A nanobody against a Nitrobacteraceae metallophosphoesterase

The surface covered by the starting nanobody lies on a metallophosphoesterase from Nitrobacteraceae. It consists largely of loops, bordered by short stretches of helix, and mixes exposed aromatic and aliphatic side chains with charges of both signs. All structures and binding effects described here are computed, and none has been measured.

Target sequence: MKIWPLSDLHMELTRGWDLPGAADRPPFDVMVVAGDVMPGFARGVRWLAERVVDRPVIMVAGNHEHYGRDLDREIEKAREAATGTNVTVLQNSTAIVNGVLFLGATYWTDFDLFGTPIASMSVAAEMLNDYRKIRVDNYSRRLRPQHTLLRHRESRAFVEETLRAAPATMKRVLVTHHPVHPVGGRSRPHGHDLAGDQLAPAYMSDCSELFELGLDAAVSGHTHVSLDEIVGKTRLISNSKGYGPWTAGERWENPHFDPLFTFDI

Starting nanobody sequence: QVKLEESGGGLVQAGGSLRLSCAASGSTFIPDLMGWFRQAPGKEREFVADIRAIALTTYYADSVKGRFTIYRDNYKNTVYLQMNSLKPEDTAVYYCNARDYDDYVEYWGQGTQVTVSS

Here is the predicted structure of the unmutated complex.
Amino acid sequence: MKIWPLSDLHMELTRGWDLPGAADRPPFDVMVVAGDVMPGFARGVRWLAERVVDRPVIMVAGNHEHYGRDLDREIEKAREAATGTNVTVLQNSTAIVNGVLFLGATYWTDFDLFGTPIASMSVAAEMLNDYRKIRVDNYSRRLRPQHTLLRHRESRAFVEETLRAAPATMKRVLVTHHPVHPVGGRSRPHGHDLAGDQLAPAYMSDCSELFELGLDAAVSGHTHVSLDEIVGKTRLISNSKGYGPWTAGERWENPHFDPLFTFDI
Amino acid sequence: QVKLEESGGGLVQAGGSLRLSCAASGSTFIPDLMGWFRQAPGKEREFVADIRAIALTTYYADSVKGRFTIYRDNYKNTVYLQMNSLKPEDTAVYYCNARDYDDYVEYWGQGTQVTVSS
Repeated sequence: MKIWPLSDLHMELTRGWDLPGAADRPPFDVMVVAGDVMPGFARGVRWLAERVVDRPVIMVAGNHEHYGRDLDREIEKAREAATGTNVTVLQNSTAIVNGVLFLGATYWTDFDLFGTPIASMSVAAEMLNDYRKIRVDNYSRRLRPQHTLLRHRESRAFVEETLRAAPATMKRVLVTHHPVHPVGGRSRPHGHDLAGDQLAPAYMSDCSELFELGLDAAVSGHTHVSLDEIVGKTRLISNSKGYGPWTAGERWENPHFDPLFTFDI
Repeated sequence: QVKLEESGGGLVQAGGSLRLSCAASGSTFIPDLMGWFRQAPGKEREFVADIRAIALTTYYADSVKGRFTIYRDNYKNTVYLQMNSLKPEDTAVYYCNARDYDDYVEYWGQGTQVTVSS
């Protein structure tokens, strides 16, 4: 099976680039979108359904899908928008495509990358736009780190339960927005006393114990990197565009983004 | 509103080192991207290095790879450029740059002079 993975297209912040048209795409069996296409998850679903009409699309929300919106209501709207289309929205749910099991969620983080979750949650609440631009409880309250921590725990439990129940011969692909392993080269993941390092736990988690349950690949976004590495038996993939460009011809935020990248499962 | 203030420029002999600093102030959130550009007299401004808030991912111009190191402290809202093995061709005004993509805003510092004598 050939997977076409993309994430972090940030189309509302992009000028002079659009998704490759049908004639310019790589051969693929399924498109996987690891979130952050645009604010409004339902909008992103419709946007993809209009552009990728002849193949299945697996999509999860990123943090930006929720900006200016309610965390849970936006998932509901996206599922409604996906009904009757080739786009499948995953949030603590699965899809089977050509005998391959896909598991998906935004995932968030446990804030525990450095073993200091309380300090990391406090800094995240102060410094990250997620906790200023997203609402919960039907628009009534500002998103807080405790809310995303709860969502991470629910998603992690869902993934564990699903992997334990899945047939041993079935290929398994996890799709998240937030990375599930810190591989990809942070040159400064040191102790919790470094202020800059205290934000890293809000971006990614070390969930490598789930790989032991049998995971063939994990596709993620959020960090705006290009990644294709193996940890144990699990292939970790990110093909994130990132922000911009703001003008045609300017340097890209991720100069290694490859809109034609594919991998086999 | 973000304001960028550079420091650490000066005169240094070839083979020497300098560390530039740029502090972002005027907001409690961090810019998505911080970096450095430089401009020598009579030349266009050119990219030197940048670093993302998320994952601290870095990119360098080919002319400085292996000699310059960019890093940032997100808590202090400060980006640094450690410049080693300096060459006369590194002589320029170095400008701090930051982007906040959510608000579609770009900021520039006033610049700091780096002069490398032979």

Numbering runs sequentially along each chain and follows no antibody scheme. Replacements are always in the binder. In the starting model, CDR1 lies against the target's Met127, Arg132 and Tyr243, CDR2 extends from its Arg186 to its His256, and CDR3 gathers around its Trp246. Each variant is made from the current lead, initially the starting design, and compared with it.

1. With aspartate 32 to leucine, alanine 53 to tryptophan and aspartate 102 to asparagine, predicted affinity falls sharply. In the lead, Asp32 of CDR1 rests on the target's Tyr243, Ala53 of CDR2 grazes its Tyr203, and Asp102 of CDR3 hydrogen-bonds to its Asn129. The variant cannot be placed reliably on the target. It removes two negative charges and adds a bulky ring, but which change does the harm is unresolved.

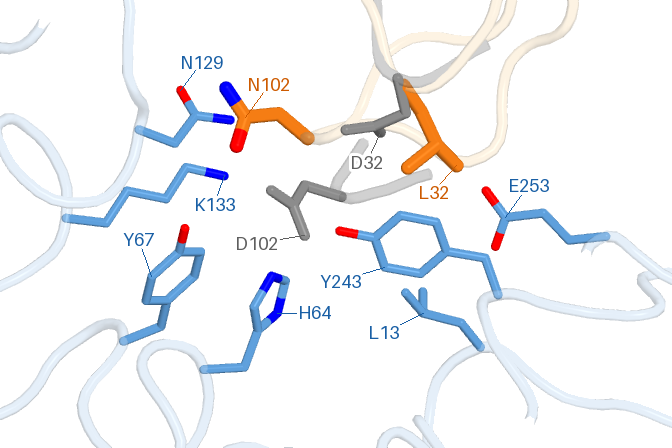
Aspartate 32 to leucine and aspartate 102 to asparagine, overlaid on the earlier design's pose near the target's Tyr243, Asn129 and Lys133, with old side chains gray, new ones orange and target residues blue. Only one of the repeated predictions is pictured each time, with dashes for its possible hydrogen bonds; a bond that most other predictions lack is treated as absent in the text.

2. Predicted binding is roughly preserved under threonine 28 to arginine. Thr28, in CDR1, hydrogen-bonds to the target's Arg132, whereas the new arginine only brushes that residue. Two positive side chains make unpromising partners, yet losing the hydrogen bond has no evident cost. The lead is unchanged.

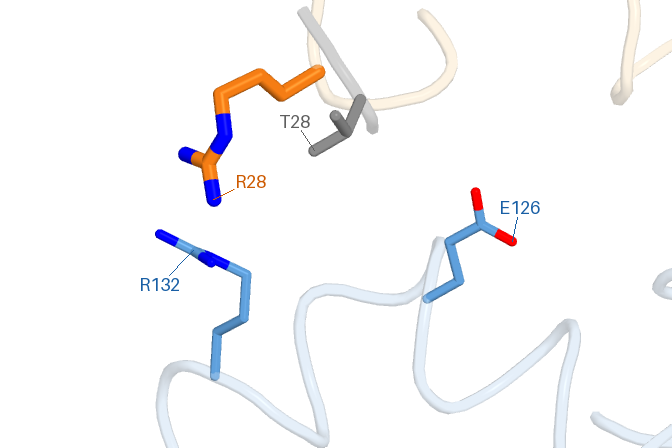
Threonine 28 to arginine, shown with the target's Glu126 and Arg132.

3. If arginine 99 is changed to valine, affinity is expected to decrease greatly. Arg99, in CDR3, lies against the target's Trp246 and forms a salt bridge with its Glu250. The variant has no dependable binding pose. Valine is short, branched and uncharged, so it probably lacks both the reach and the charge that this site uses.

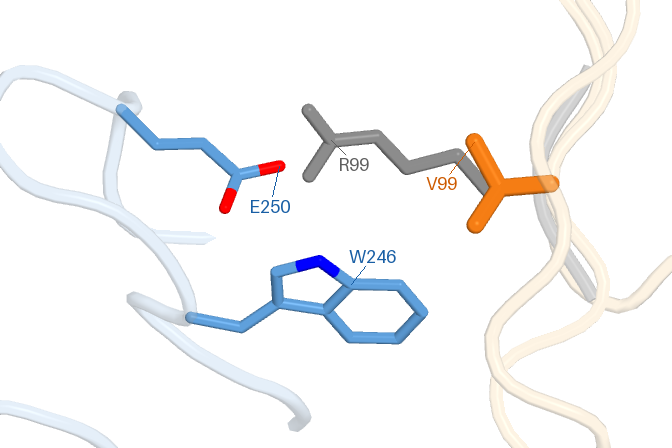
Arginine 99 to valine, shown with the target's Trp246 and Glu250.

4. Set against the current lead, phenylalanine 29 to leucine has the advantage in predicted binding. Phe29, in CDR1, packs against the target's Arg132, and leucine keeps that contact while also meeting its Asn129. Elsewhere, the binder's Thr28 settles against the target's Glu126, framework Asn74 hydrogen-bonds to the target's Asp197, and Tyr104 reaches the target's Leu13. The smaller, more pliable side chain may let the loop seat more closely. This variant becomes the lead.

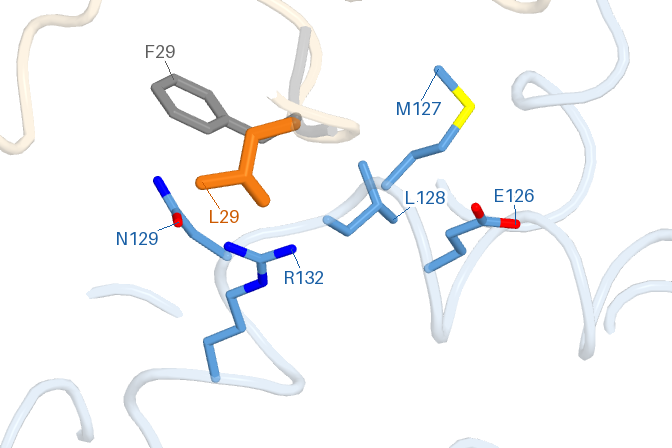
Phenylalanine 29 to leucine, shown with the target's stretch from Glu126 to Asn129 and its Arg132.

5. The prediction places tyrosine 104 to alanine below the current lead. The ring of Tyr104, in CDR3, touches the target's Leu13 and Trp246, while alanine holds no lasting contact. CDR2 also rearranges, gaining some contacts and losing others, including the hydrogen bond from Arg52 to the backbone of the target's Glu253. A methyl group is probably too small to cover the tryptophan, and Tyr104 stays.

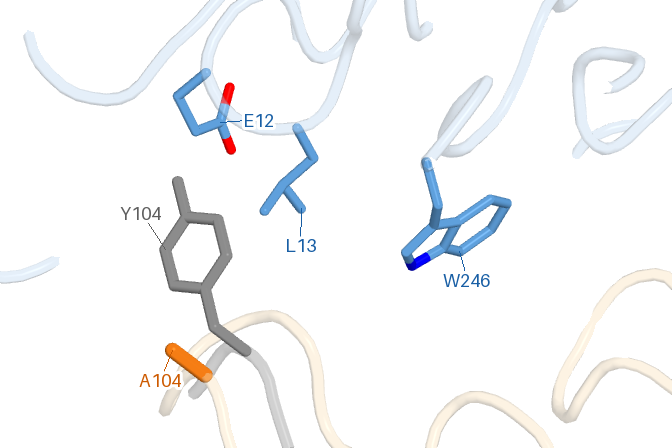
Tyrosine 104 to alanine, shown with the target's Glu12, Leu13 and Trp246.

6. For the variant combining isoleucine 30 to serine, arginine 99 to tyrosine and aspartate 100 to leucine, predicted affinity drops steeply. In the lead, Ile30 of CDR1 packs against the target's Met127 and Leu199 and shares a backbone hydrogen bond with that methionine. Asp100 of CDR3 only skims the target's Asn129 and Trp246. No credible pose emerges for the variant. Serine gives up hydrophobic surface and tyrosine removes the charge that pairs with the target's Glu250, but their effects cannot be separated from that of the leucine.

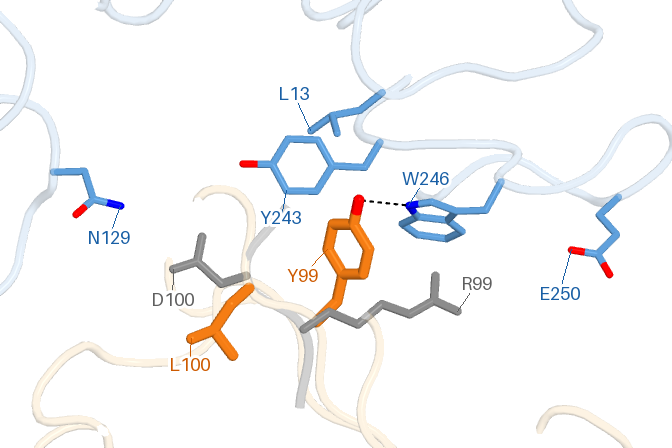
Arginine 99 to tyrosine and aspartate 100 to leucine, shown with the target's Asn129, Trp246 and Glu250.

7. Modelled binding is severely impaired under leucine 29 to tyrosine, isoleucine 54 to arginine and arginine 99 to leucine. Ile54, in CDR2, normally sits among the target's Tyr203, His222 and Thr223, where a long charged side chain could be hard to accommodate. The variant also restores a ring at position 29 and again removes the charge at 99. Its placement is too uncertain to show contacts, and any of these replacements could be responsible.

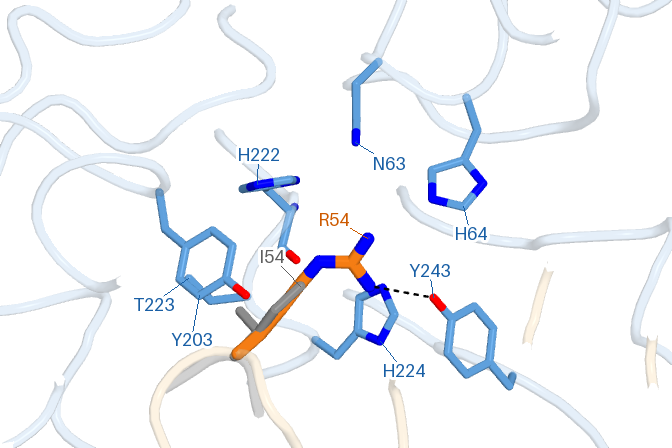
Isoleucine 54 to arginine, shown with the target's Tyr203, His222, Thr223 and His224.

8. With tyrosine 104 changed to arginine, affinity will probably decrease. Arginine keeps the packing on the target's Trp246 and adds a hydrogen bond to its backbone, but gives up the target's Leu13 and brings a positive charge close to its Arg15. The binder's Ala55 and Asn74 also lose contact with the target's Thr223 and Asp197, respectively. In this lead, those losses and the possible repulsion seem to outweigh the new bond, and the replacement is not kept.

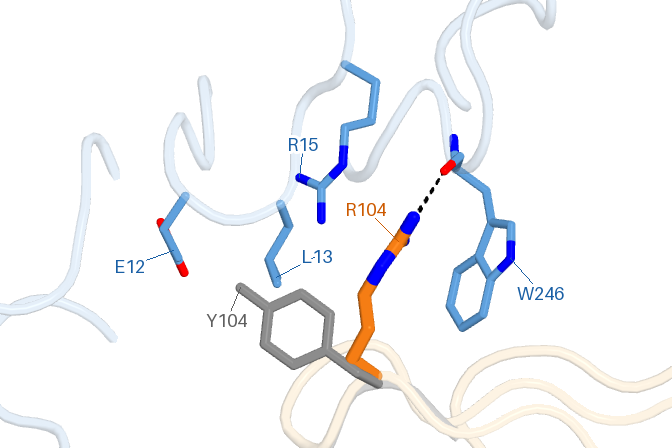
Tyrosine 104 to arginine, shown with the target's Leu13, Arg15 and Trp246.

9. Between the current lead and a variant with threonine 28 to tyrosine, alanine 53 to leucine and threonine 58 to histidine, predicted binding strongly favors the lead. There, Thr28 hydrogen-bonds to the target's Arg132 and the backbone of its Glu126, Ala53 lightly touches its Asp197 and Tyr203, and Thr58 of CDR2 rests on its His192. The variant finds no well-defined pose. Every replacement adds bulk, so crowding is plausible, although it cannot be pinned to one position.

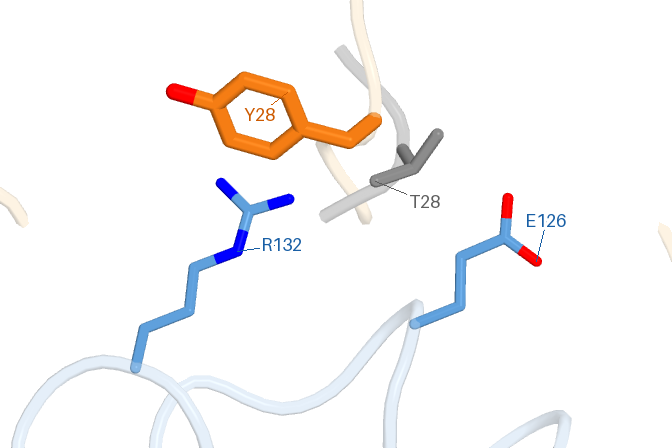
Threonine 28 to tyrosine, overlaid on the earlier design's pose beside the target's Glu126 and Arg132.

10. Aspartate 32 to proline ranks below the current lead in computed binding. Both residues pack against the target's Tyr243, so the contacts do not explain the difference. Proline removes a charge and constrains the backbone, either of which might disturb CDR1. Asp32 is retained.

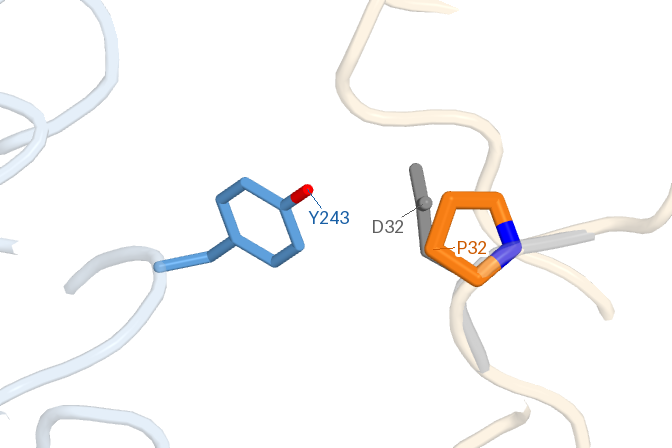
Aspartate 32 to proline, shown with the target's Tyr243.

11. For threonine 28 to arginine, now made in the lead carrying Leu29, predicted affinity rises. Arginine trades the threonine's hydrogen bonds for a salt bridge with the target's Glu126, while still packing against that residue. The binder's Thr58 also gains a hydrogen bond to the backbone of the target's His190. The same replacement was neutral beside Phe29, which suggests that Leu29 positions the loop so that the opposite charges can meet. This variant becomes the lead.

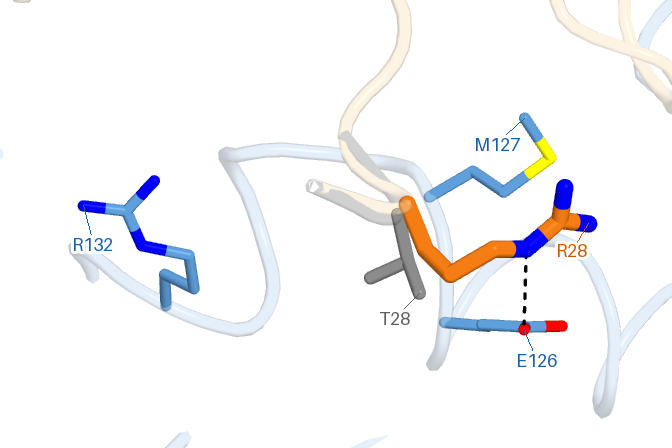
Threonine 28 to arginine, shown with the target's Glu126, Met127 and Arg132.

12. Under arginine 99 to lysine, predicted binding holds about steady. Lysine keeps the salt bridge with the target's Glu250 but loses the packing on its Trp246. Meanwhile, the binder's Tyr59 takes over from framework Phe47 in contacting the target's Arg251. Taken with the valine result, this suggests that a long, positive side chain matters more than arginine's particular shape. The lead keeps Arg99.

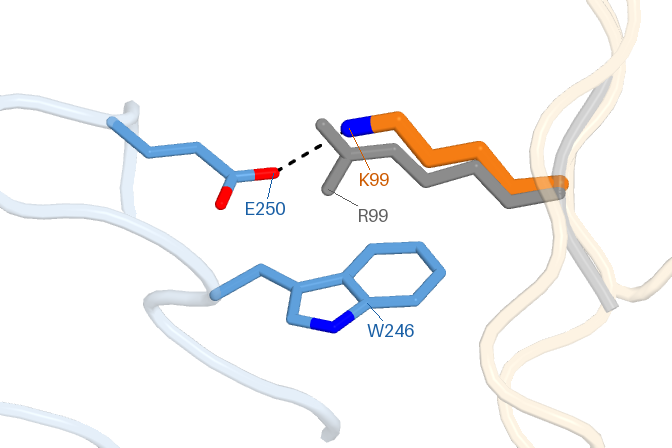
Arginine 99 to lysine, shown with the target's Trp246 and Glu250.

13. With isoleucine 30 to leucine, alanine 55 to glycine and threonine 57 to isoleucine, a large decrease in affinity is expected. Leu30 still meets the target's Leu199 but loses both the packing and the backbone hydrogen bond with its Met127. In CDR2, Gly55 gives up the target's Thr223 and only grazes its Asp197 and Tyr203, while Ile57 makes firmer contact with its Val225. The hydrogen bonds from the binder's Thr58 and Asn74 also disappear. These scattered losses probably outweigh the gain, though no replacement can be singled out.

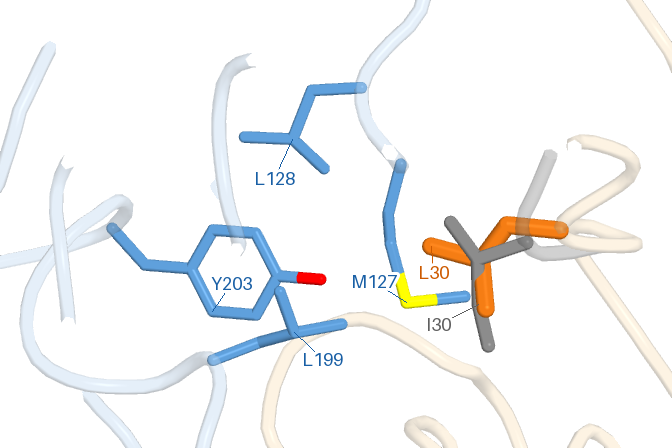
Isoleucine 30 to leucine, shown with the target's Met127, Leu128, Leu199 and Tyr203.

14. In the comparison of arginine 52 to phenylalanine, aspartate 102 to glutamate and tyrosine 104 to arginine with the current lead, predicted binding favors the variant. Phe52, in CDR2, packs on the target's Glu253 without the arginine's salt bridge or hydrogen bond. Glu102 leaves the aspartate's partners, the target's His64, Tyr67 and Asn129, and forms a salt bridge with its Lys133, despite lying near its Glu12. Arg104 again packs on the target's Trp246 and bonds to its backbone, and now also packs against its like-charged Arg15. The binder's Ala55 gains the target's His224, and Leu56 gains its Arg188 and Pro189, while Arg28, Ile30 and Phe47 lose some contact. Since Arg104 alone was unfavorable in an earlier lead, the gain probably depends on the accompanying changes, but credit cannot be divided. All three replacements pass into the new lead.

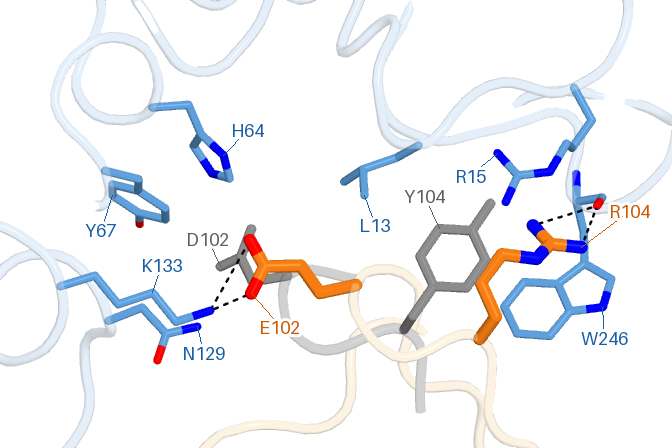
Aspartate 102 to glutamate and tyrosine 104 to arginine, shown with the target's Arg15, His64, Asn129, Lys133 and Trp246.

15. The prediction puts isoleucine 30 to phenylalanine, arginine 99 to histidine and glutamate 106 to aspartate far below the current lead. Phe30 keeps the target's Met127 but loses its Leu199. In CDR3, Arg99 and Glu106 both pack on the target's Trp246, whereas their shorter substitutes make no persistent contact. The binder's Arg104 also loses its hydrogen bond to that tryptophan's backbone, and Tyr59 leaves the target's Pro255. Uncovering the tryptophan is a likely cause, although the change at position 30 may contribute.

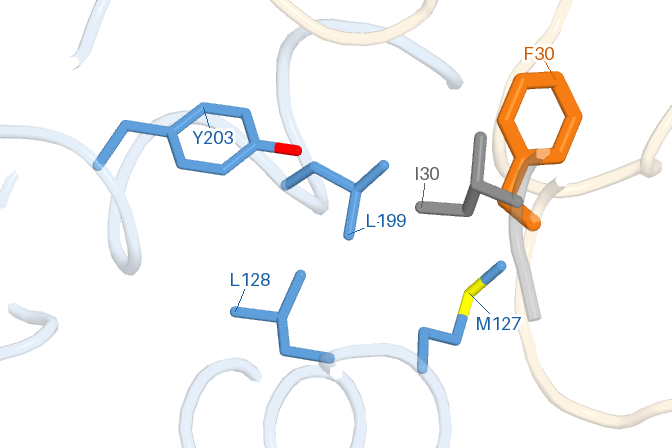
Isoleucine 30 to phenylalanine, shown with the target's Met127, Leu128, Leu199 and Tyr203.

The best design overall is variant 14, which carries Arg28, Leu29, Phe52, Glu102 and Arg104. It is predicted to bind far better than the starting nanobody, and its interface is modelled with confidence.

Final nanobody sequence: QVKLEESGGGLVQAGGSLRLSCAASGSRLIPDLMGWFRQAPGKEREFVADIFAIALTTYYADSVKGRFTIYRDNYKNTVYLQMNSLKPEDTAVYYCNARDYEDRVEYWGQGTQVTVSS

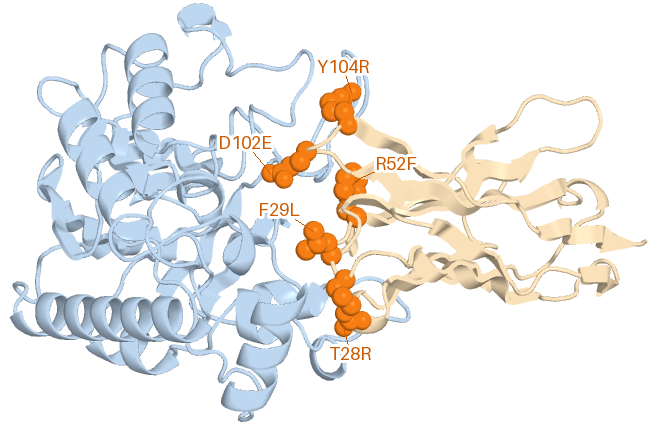
The final complex, with the target pale blue, the binder pale orange and the side chains that differ from the start as orange spheres.

The predictions favor a binder that surrounds the target's Trp246 with long or aromatic CDR3 side chains, here Arg99, Tyr101, Arg104 and Glu106. Position 99 appears to need a long, positive residue, either arginine or lysine. Position 104 appears to need bulk, with arginine favored only as part of the combination with Phe52 and Glu102. In CDR1, the preferred arrangement is Leu29 against the target's Asn129 and Arg132, Ile30 across its Met127 and Leu199, and Asp32 on its Tyr243. In CDR2, Phe52, Ile54, Ala55, Leu56 and Tyr59 supply largely nonpolar packing. Salt bridges complete the modelled interface, joining the binder's Arg28, Asp50 and Glu102 to the target's Glu126, Arg251 and Lys133, respectively.

The predictions argue against valine at binder position 99, alanine at 104 and proline at 32. Replacing Ile30 or enlarging Ala53 also looks risky, although those changes appear only in combinations. The value of an arginine at 28 or 104 seems to depend on the rest of the binder, so a replacement that offers no predicted gain in one lead can be worth testing again in another.